# Editing an antibody Fv against a bacterial DNA primase

This site posed a mixed chemical problem: arginines and acidic residues lay among hydrophobic side chains and strand backbone, so a binder had to accommodate charge, shape and hydrogen bonding together. The target was a bacterial-type DNA primase from Roseobacteraceae, possibly a single domain of it. All structures and outcomes here were computed, and none was measured.

Target sequence: MTLTNLIDLLAEWLPDGRRIGREWVALNPTRADRSPGSFRINMDNCLWADFATDDKGGDAISLFAYLNGLQQGQAARALAQRLGVQA

Starting Fv: VH: EVQLVESGGGLVQPGGSLRLSCVASGLTFSGHTVSWVRQAPGKGLEWVSAILAVGDSTYYSDSVKGRFTISRDSSMNTLYLQMDSLRVEDTAVYFCAREPEIEIPGGVVVGSFFLYWGQGTLVTVSS VL: QSVVTQPPSVSAAPGQKVTISCSGGSFGDEDVTASWYQQLPGTAPKLLIYDNNKRPSGIPDRFSGSKSGTSATLDITGLQTGDEADYYCGTFDLSLNADVFGGGTKLTVL

Structure prediction before any mutation:
């Protein structure tokens, strides 16, 4: 997964988010999130965390899995297919 | 009632080391980007370093990279700056600063802001 | 040498208006925003404007900001002697992946 695609993926996956310096900051769509600023993704490496729930992960595959309720292998295959279609 | 208090400044010779601290009350550092910004006497503001909310990822200006180390202790609500190999040009007042609570109106907007500031601690590097 | 450029000084009489400009850096990107800081003598900087034109709580509306093209501006109306300070623009520079400040503008109220 190239980091040059990350801003495009985040804009698609979390369209209500915004970039604050080096982080994408968004409401967490997997829960009834009314506390802006708790769900963050590092734009350089895709480390992510929800500081309200302590959910976290280290890459775009884990983020996609989290947002879609998938296991890691399912997320990896789905994401690869998606990027192949877009290419 | 929000207060950031820096400490650890002083007089040091070139090549020396200092460790700065910034203690927050009335707000938390955890879950937020926190930064050091410095100001040399009679000069403008210069961003020095930041530690991000996610993963405590660290970033440095080119002028200090390899010599300074930012860190934090979330349990003590404290930000640190370890300064090694100090040079005369590092002489400045050092401020800690934290971002505001983030509003998310939607759409892509690229910003970075420093809402909360301490009063600064003076570091003087001279022989 | 600052990536973004401000005039070194401006002055005006009490009650008048000044405009301080900040140009360069990544401002050509429509998504990049400006912030503005006031620094009174001997004090820490204070955020006046963020997201180009928004004021934090407690900042009076005689301070206003805008961004157009490759530059941002801070307008101060109804000048008071207490407005004598240094003013800095700030932004995030995309090519440097870093926060940057302008060189500062000294405002004198004559």
């Amino acid at each position: 997964m190239t980091l040059t695609n990350l801003i495009d993926l985040l804009a698609e996956w979390l369209p209500d988010g915004r970039r604050i310096g080096r982080e994408w900051v968004a409401l967490n769509p997997t829960r009834a999130d009314r506390s802006p600023g708790s769900f963050r993704i590092n734009m350089d490496n895709c480390l992510w965390a929800d500081f309200a729930t302590d959910d976290k992960g280290g890459d775009a595959i884990s983020l996609f899995a989290y947002l879609n309720g998938l296991q890691q292998g399912q997320a990896a295959r789905a994401l690869a297919q998606r990027l192949g279609v877009q290419a | 009632e929000v207060q950031l208090v820096e400490s650890g400044g002083g007089l040091v010779q070139p090549g020396g080391s200092l460790r700065l601290s910034c203690v927050a009350s009335g707000l938390t550092f955890s879950g937020h980007t926190v930064s050091w910004v410095r100001q040399a006497p009679g000069k403008g503001l210069e961003w020095v370093s930041a530690i991000l909310a996610v993963g405590d990822s660290t970033y440095y200006s080119d002028s200090v990279k390899g010599r300074f180390t930012i860190s934090r202790d979330s349990s003590m609500n404290t930000l640190y700056l370890q300064m090694d190999s100090l040079r005369v040009e590092d002489t400045a007042v050092y401020f800690c600063a934290r971002e505001p609570e983030i509003e998310i109106p939607g759409g892509v907007v690229v910003g970075s802001f420093f809402l909360y500031w301490g009063q600064g601690t003076l570091v003087t590097v001279s022989s | 040498q600052s990536v973004v450029t401000q005039p070194p000084s401006v002055s005006a009489a009490p009650g008048q208006k000044v405009t301080i400009s900040c140009s360069g850096g990544s401002f050509g990107d429509e998504d990049v925003t400006a912030s503005w800081y006031q620094q009174l003598p001997g004090t820490a900087p204070k955020l006046l404007i963020y997201d180009n034109n928004k004021r934090p709580s407690g900042i009076p509306d005689r301070f206003s900001g805008s961004k157009s093209g490759t530059s941002a501006t801070l307008d101060i109306t109804g000048l008071q002697t207490g407005d004598e300070a240094d003013y800095y623009c700030g932004t995030f520079d995309l090519s440097l992946n870093a926060d940057v400040f302008g060189g500062g503008t000294k405002l004198t109220v004559l």

Numbering runs sequentially along each chain, not by an antibody scheme. Binder residues are marked heavy or light, and all others belong to the target. Each variant was made from the parent sequence, meaning the best design up to then.

## 1. Heavy V54F and heavy E99D

With heavy V54F and E99D present, the binder's hold was predicted to loosen greatly. Heavy V54 in CDR-H2 had nestled against R40, L47 and W48, while heavy E99 in CDR-H3 formed a salt bridge with R40. The variant could not be placed reliably, perhaps because the ring crowded its site or the shorter acid fell short.

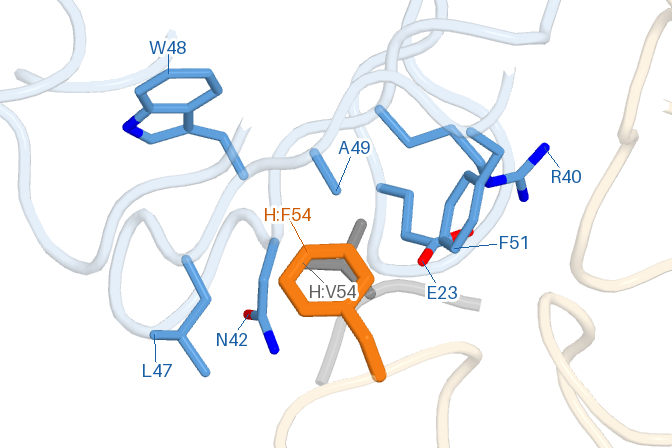
Heavy V54F near target E23, R40, L47 and W48, with the old side chain gray, the new one orange and target residues blue. Each close-up shows one of several predicted models, with close polar atoms joined by dashes; only those that persist from model to model count as bonds in the text.

## 2. Heavy V54W and light N97D

The model's output for heavy V54W with light N97D was severely impaired binding. Again no trustworthy pose emerged. Tryptophan is bulkier still, and light N97 in CDR-L3 had hydrogen-bonded to D44, which an aspartate could repel. Either edit might have been responsible.

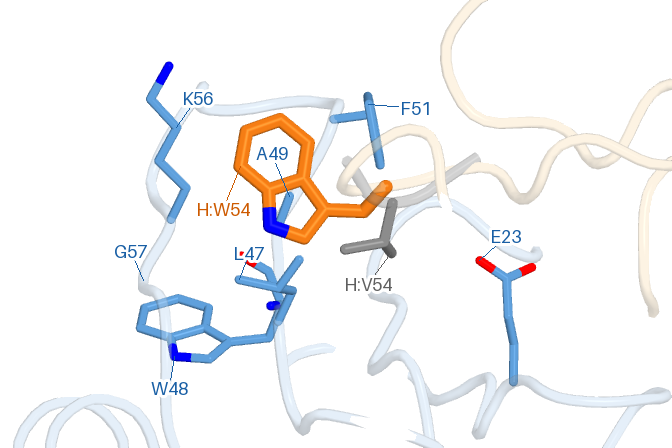
Heavy V54W near target E23, L47, W48 and F51.

## 3. Heavy E103G and heavy G111T

The predicted affinity of the heavy E103G, G111T variant rose above the parent's. In CDR-H3, heavy T111 kept glycine's backbone hydrogen bonds to R19 and G21 and added side-chain contact with R18 and I20. Heavy 103 stayed peripheral, while heavy G107 gained a backbone bond to G17 and heavy I104 lost some contact. Threonine suits strand geometry and plausibly filled spare room, though neither edit was isolated. Both were carried forward.

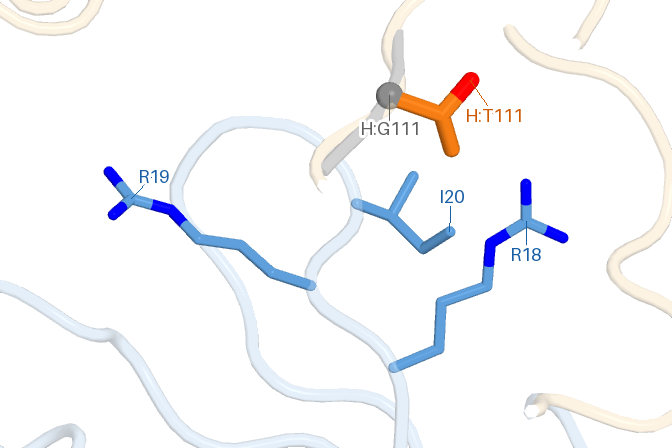
Heavy G111T beside target R18, R19 and I20.

## 4. Heavy S57L and light D99L

Heavy S57L with light D99L amounted to a large predicted setback. Heavy S57 in CDR-H2 had hydrogen-bonded to N42, and light D99 in CDR-L3 lay loosely near R22. No dependable pose was found, possibly because leucines suited these polar surroundings poorly.

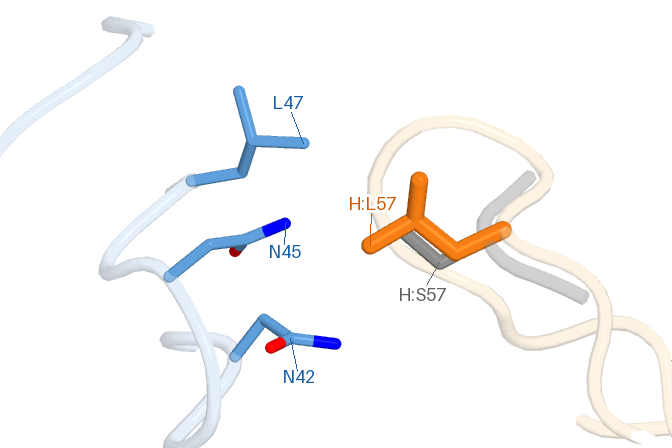
Heavy S57L near target N42, N45 and L47.

## 5. Heavy I102L and heavy V108Q

Given heavy I102L and V108Q, the modelled hold stayed about the same, so the parent was kept. In CDR-H3, heavy L102 retained I20 but let go of V25 and G37, and heavy Q108 gave up valine's contact with W24. A regained backbone bond from heavy V109 to R19 may have compensated.

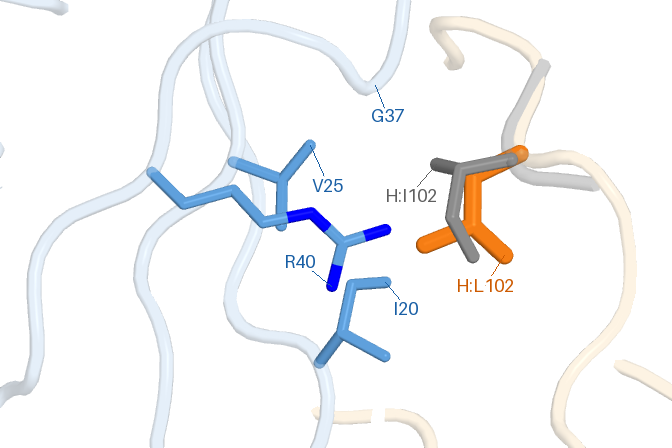
Heavy I102L among target I20, V25, G37 and R40.

## 6. Light D51L and light F92V

The model returned strongly impaired binding for light D51L with F92V. Light D51 in CDR-L2 lost its salt bridge to R18, and valine at light 92 in CDR-L3 no longer reached G21 and R22 as the ring had. Heavy T111 also lost contacts, suggesting that the light chain helped seat CDR-H3.

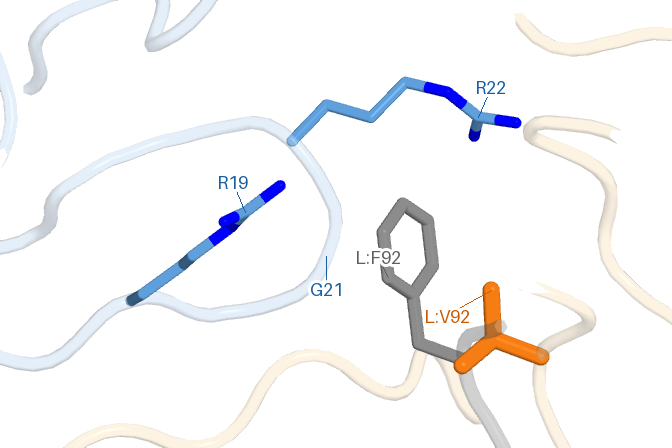
Light F92V near target R19, G21 and R22.

## 7. Heavy P105Y and heavy T111V

The heavy P105Y, T111V variant's computed affinity sank below the parent's. Heavy 105 in CDR-H3 moved its contact from G17 to R18, while heavy V111 kept all of threonine's partners. The contacts did not explain the decline, though losing proline's rigidity or threonine's hydroxyl might.

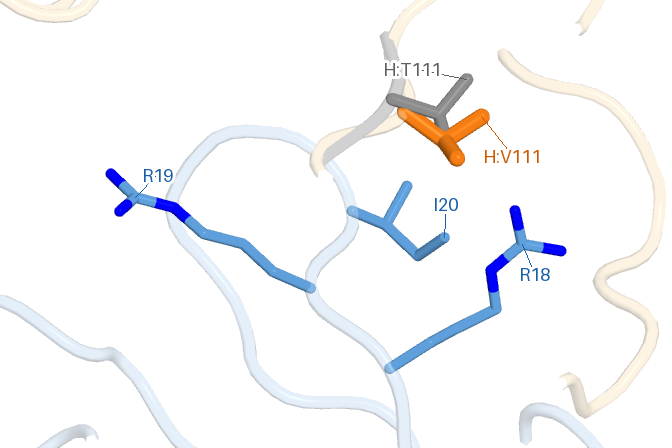
Heavy T111V beside target R18, R19 and I20.

## 8. Heavy I102T and light D51Q

Heavy I102T with light D51Q was, by prediction, a major setback. Heavy T102 only grazed the I20 and V25 patch that isoleucine had covered, and neutral light Q51 lost the salt bridge to R18. Weaker hydrophobic burial and lost charge pairing were both plausible causes.

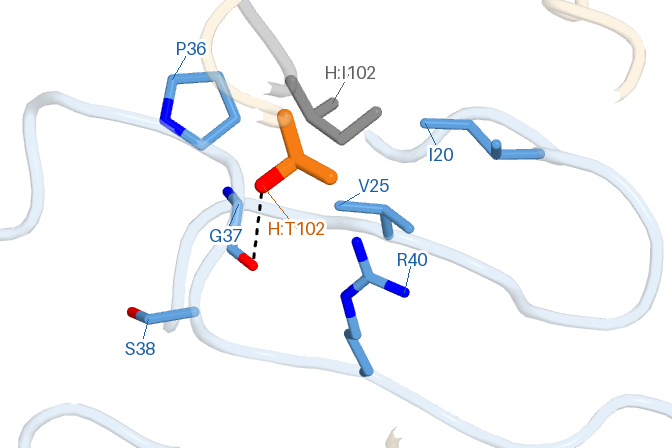
Heavy I102T near target I20, V25, G37 and R40.

## 9. Heavy G31H and heavy S57T

With heavy G31H and S57T in place, the hold was predicted to tighten. Heavy H31 in CDR-H1 kept the backbone hydrogen bond to R40 and laid its ring against F51. Heavy T57 lost serine's bond to N42, so the new ring contact seemed the likelier help, though it was not tested alone. This variant became the parent sequence.

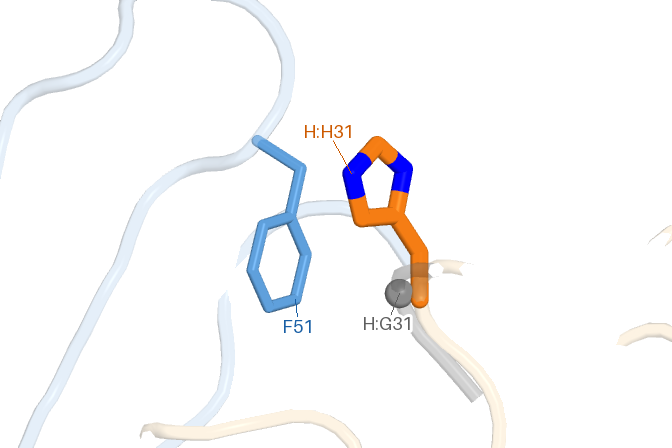
Heavy G31H beside target F51.

## 10. Heavy L52I and heavy Y59F

Modelling heavy L52I with Y59F gave impaired binding. In CDR-H2, heavy I52 kept R22 and E23 and also reached N42. Heavy F59 still rested against R22 and D44 but lacked the hydroxyl that had bonded to N42 and D44, the most apparent cost.

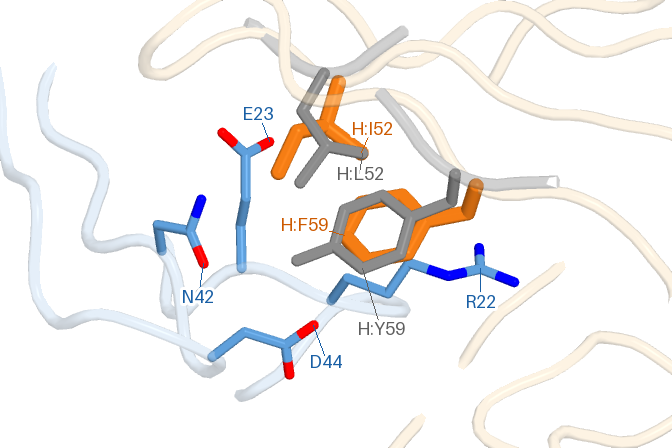
Heavy Y59F and L52I near target R22, E23, N42 and D44.

## 11. Heavy S112A and light L94V

Affinity for the heavy S112A, light L94V variant was expected to fall below the parent's. Neither position, in CDR-H3 and CDR-L3 respectively, had more than brushed the target. Yet heavy T111 lost its backbone bonds to R19 and G21, and heavy V110 left R19, suggesting an indirect disturbance of the loop.

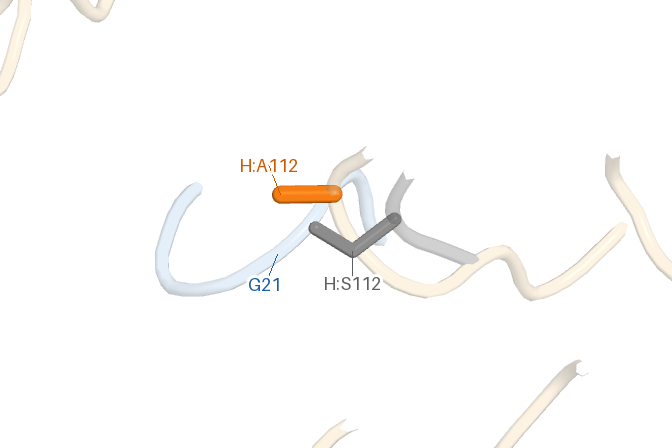
Heavy S112A near target G21.

## 12. Heavy H32Y and heavy E99D

The predicted verdict on heavy H32Y with E99D was a large setback. Heavy 32 in CDR-H1 remained marginal to R40, whereas heavy D99 lost the salt bridge to it. Both variants carrying this aspartate fared badly, consistent with a need for glutamate's extra reach.

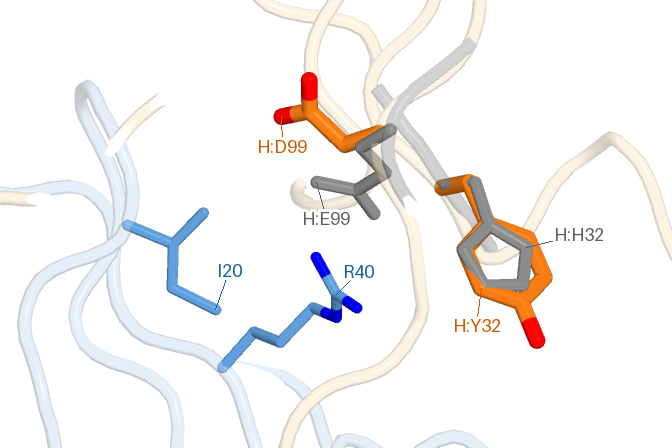
Heavy E99D and H32Y near target I20 and R40.

## 13. Light L94E and light A98Q

Once light L94E and A98Q were present, the modelled hold loosened. In CDR-L3, light E94 gained a salt bridge to R19, while light Q98 stayed at the fringe of R22. Heavy H31 lost its bond to R40. The contacts gave no clear explanation, though an exposed ion pair often barely repays the cost of shedding water.

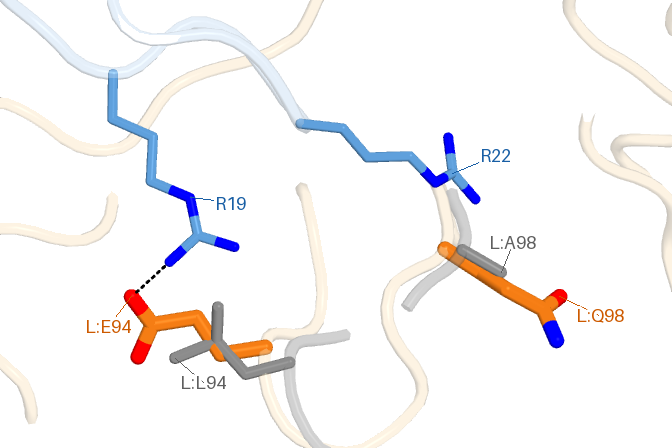
Light L94E and A98Q near target R19 and R22.

## 14. Heavy T33N and heavy L52G

The model gave essentially unaltered binding for heavy T33N with L52G, and the parent stayed. Heavy 33 in CDR-H1 remained peripheral. Heavy G52 gave up leucine's close contact with R22 and E23, but heavy V54 settled against E23 and heavy T57 bonded to N45, perhaps offsetting the loss.

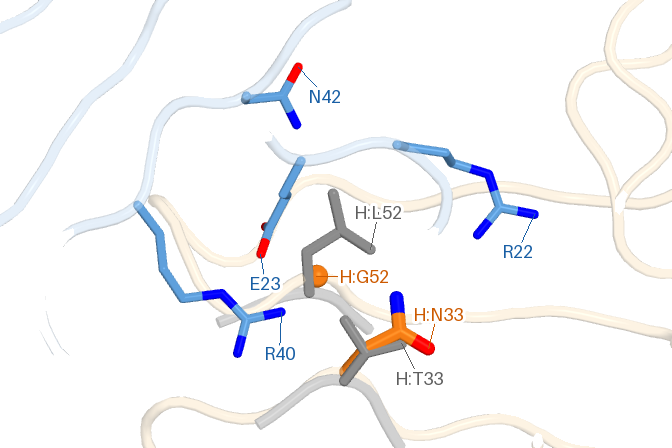
Heavy L52G and T33N near target R22, E23, R40 and N42.

## 15. Heavy T33L and light L94A

The heavy T33L, light L94A variant's predicted affinity dropped far below the parent's. Heavy 33 only skimmed R40 before and after, as light 94 did R19. The contacts left this large decline unexplained.

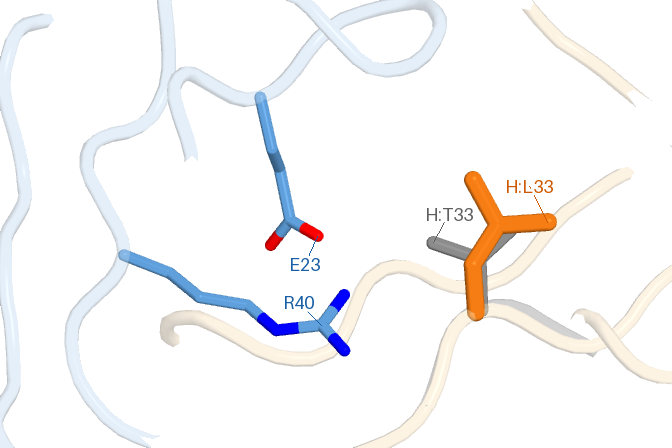
Heavy T33L near target E23 and R40.

## 16. Heavy H31F and heavy Y59E

Heavy H31F with Y59E came out as a large computed setback. Heavy F31 kept F51 but lost the backbone bond to R40. Heavy E59 gained a salt bridge to R22, yet surrendered tyrosine's hydrogen bonds and put negative charge beside D44, which probably outweighed the gain.

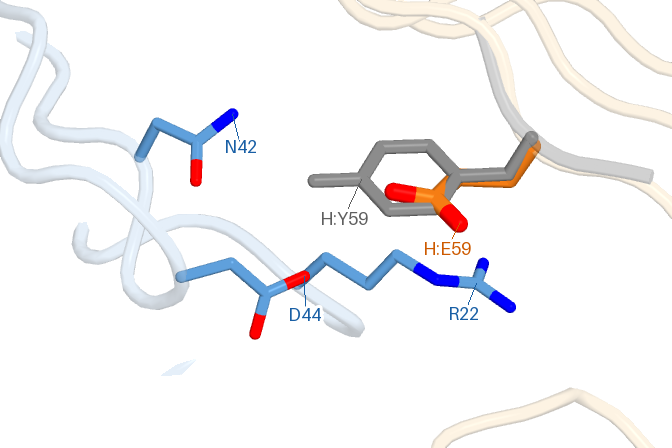
Heavy Y59E near target R22, N42 and D44.

## 17. Heavy A53H and heavy T111D

With heavy A53H and T111D, the predicted hold loosened sharply. Heavy H53 in CDR-H2 made side-chain hydrogen bonds to E23 and R40, but the pose shifted and the backbone bonds from heavy 53 and 54 to E23 disappeared. Heavy D111 lost its pairing with R19 and G21. Crowding by histidine, or an acid beside I20, may have displaced the binder.

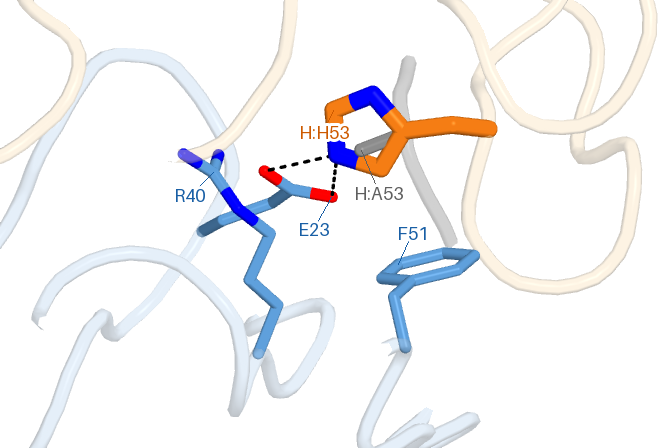
Heavy A53H among target E23, R40 and F51.

## 18. Heavy A50G and heavy Y59A

The model reported impaired binding for heavy A50G with Y59A. Heavy 50 in CDR-H2 lost its faint contact with R22. Heavy A59 still touched R22 but no longer bonded to N42 or D44, and framework heavy W47 left R22. Tyrosine's reach and hydroxyl were probably missed.

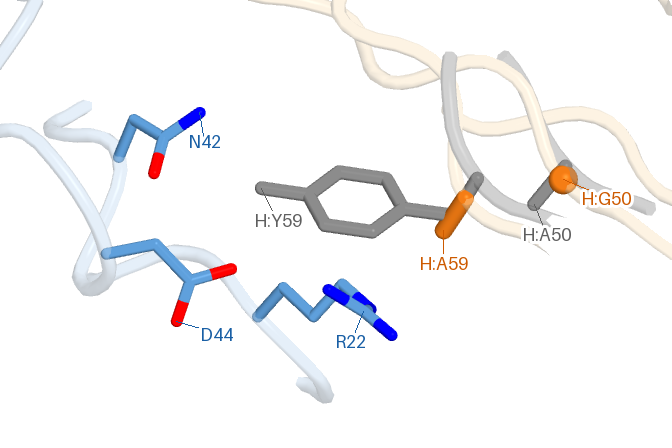
Heavy Y59A and A50G near target R22, N42 and D44.

## The resulting design

Variant 9 was the best overall, carrying heavy G31H, S57T, E103G and G111T. It was predicted to bind better than the start, with a confidently modelled interface.

Final Fv: VH: EVQLVESGGGLVQPGGSLRLSCVASGLTFSHHTVSWVRQAPGKGLEWVSAILAVGDTTYYSDSVKGRFTISRDSSMNTLYLQMDSLRVEDTAVYFCAREPEIGIPGGVVVTSFFLYWGQGTLVTVSS VL: QSVVTQPPSVSAAPGQKVTISCSGGSFGDEDVTASWYQQLPGTAPKLLIYDNNKRPSGIPDRFSGSKSGTSATLDITGLQTGDEADYYCGTFDLSLNADVFGGGTKLTVL

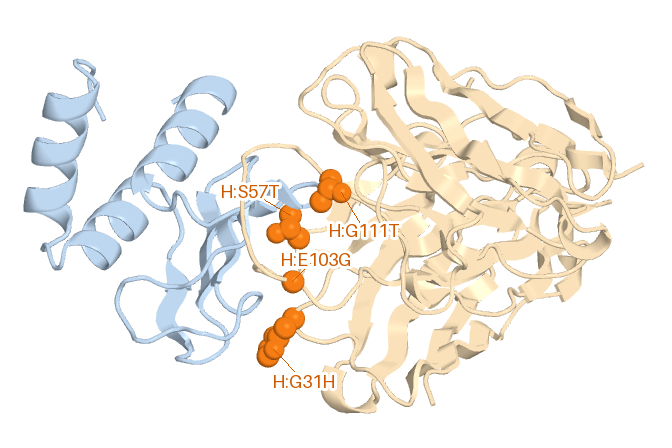
The whole final complex, with the target pale blue, the binder pale orange and side chains differing from the start as orange spheres.

## What this target wants

The predictions favored CDR-H3 backbone pairing with R19 and G21, with threonine at heavy 111 and a hydrophobic isoleucine or leucine at heavy 102 against I20. They favored glutamate at heavy 99 for R40, aspartate at light 51 for R18, and histidine at heavy 31 beside F51. Around R22, N42 and D44, they preferred heavy Y59, light F92 and light N97. Compact residues at heavy 53 and 54 suited backbone bonding to E23, while heavy 52 and 108 appeared more tolerant.

They disfavored bulky rings at heavy 53 and 54, acids beside D44, leucines in the polar spots at heavy 57 and light 99, and shortening or neutralizing the acids facing R40 and R18. Even peripheral edits sometimes proved costly. Because every variant paired two edits, these preferences remain inferences about individual positions.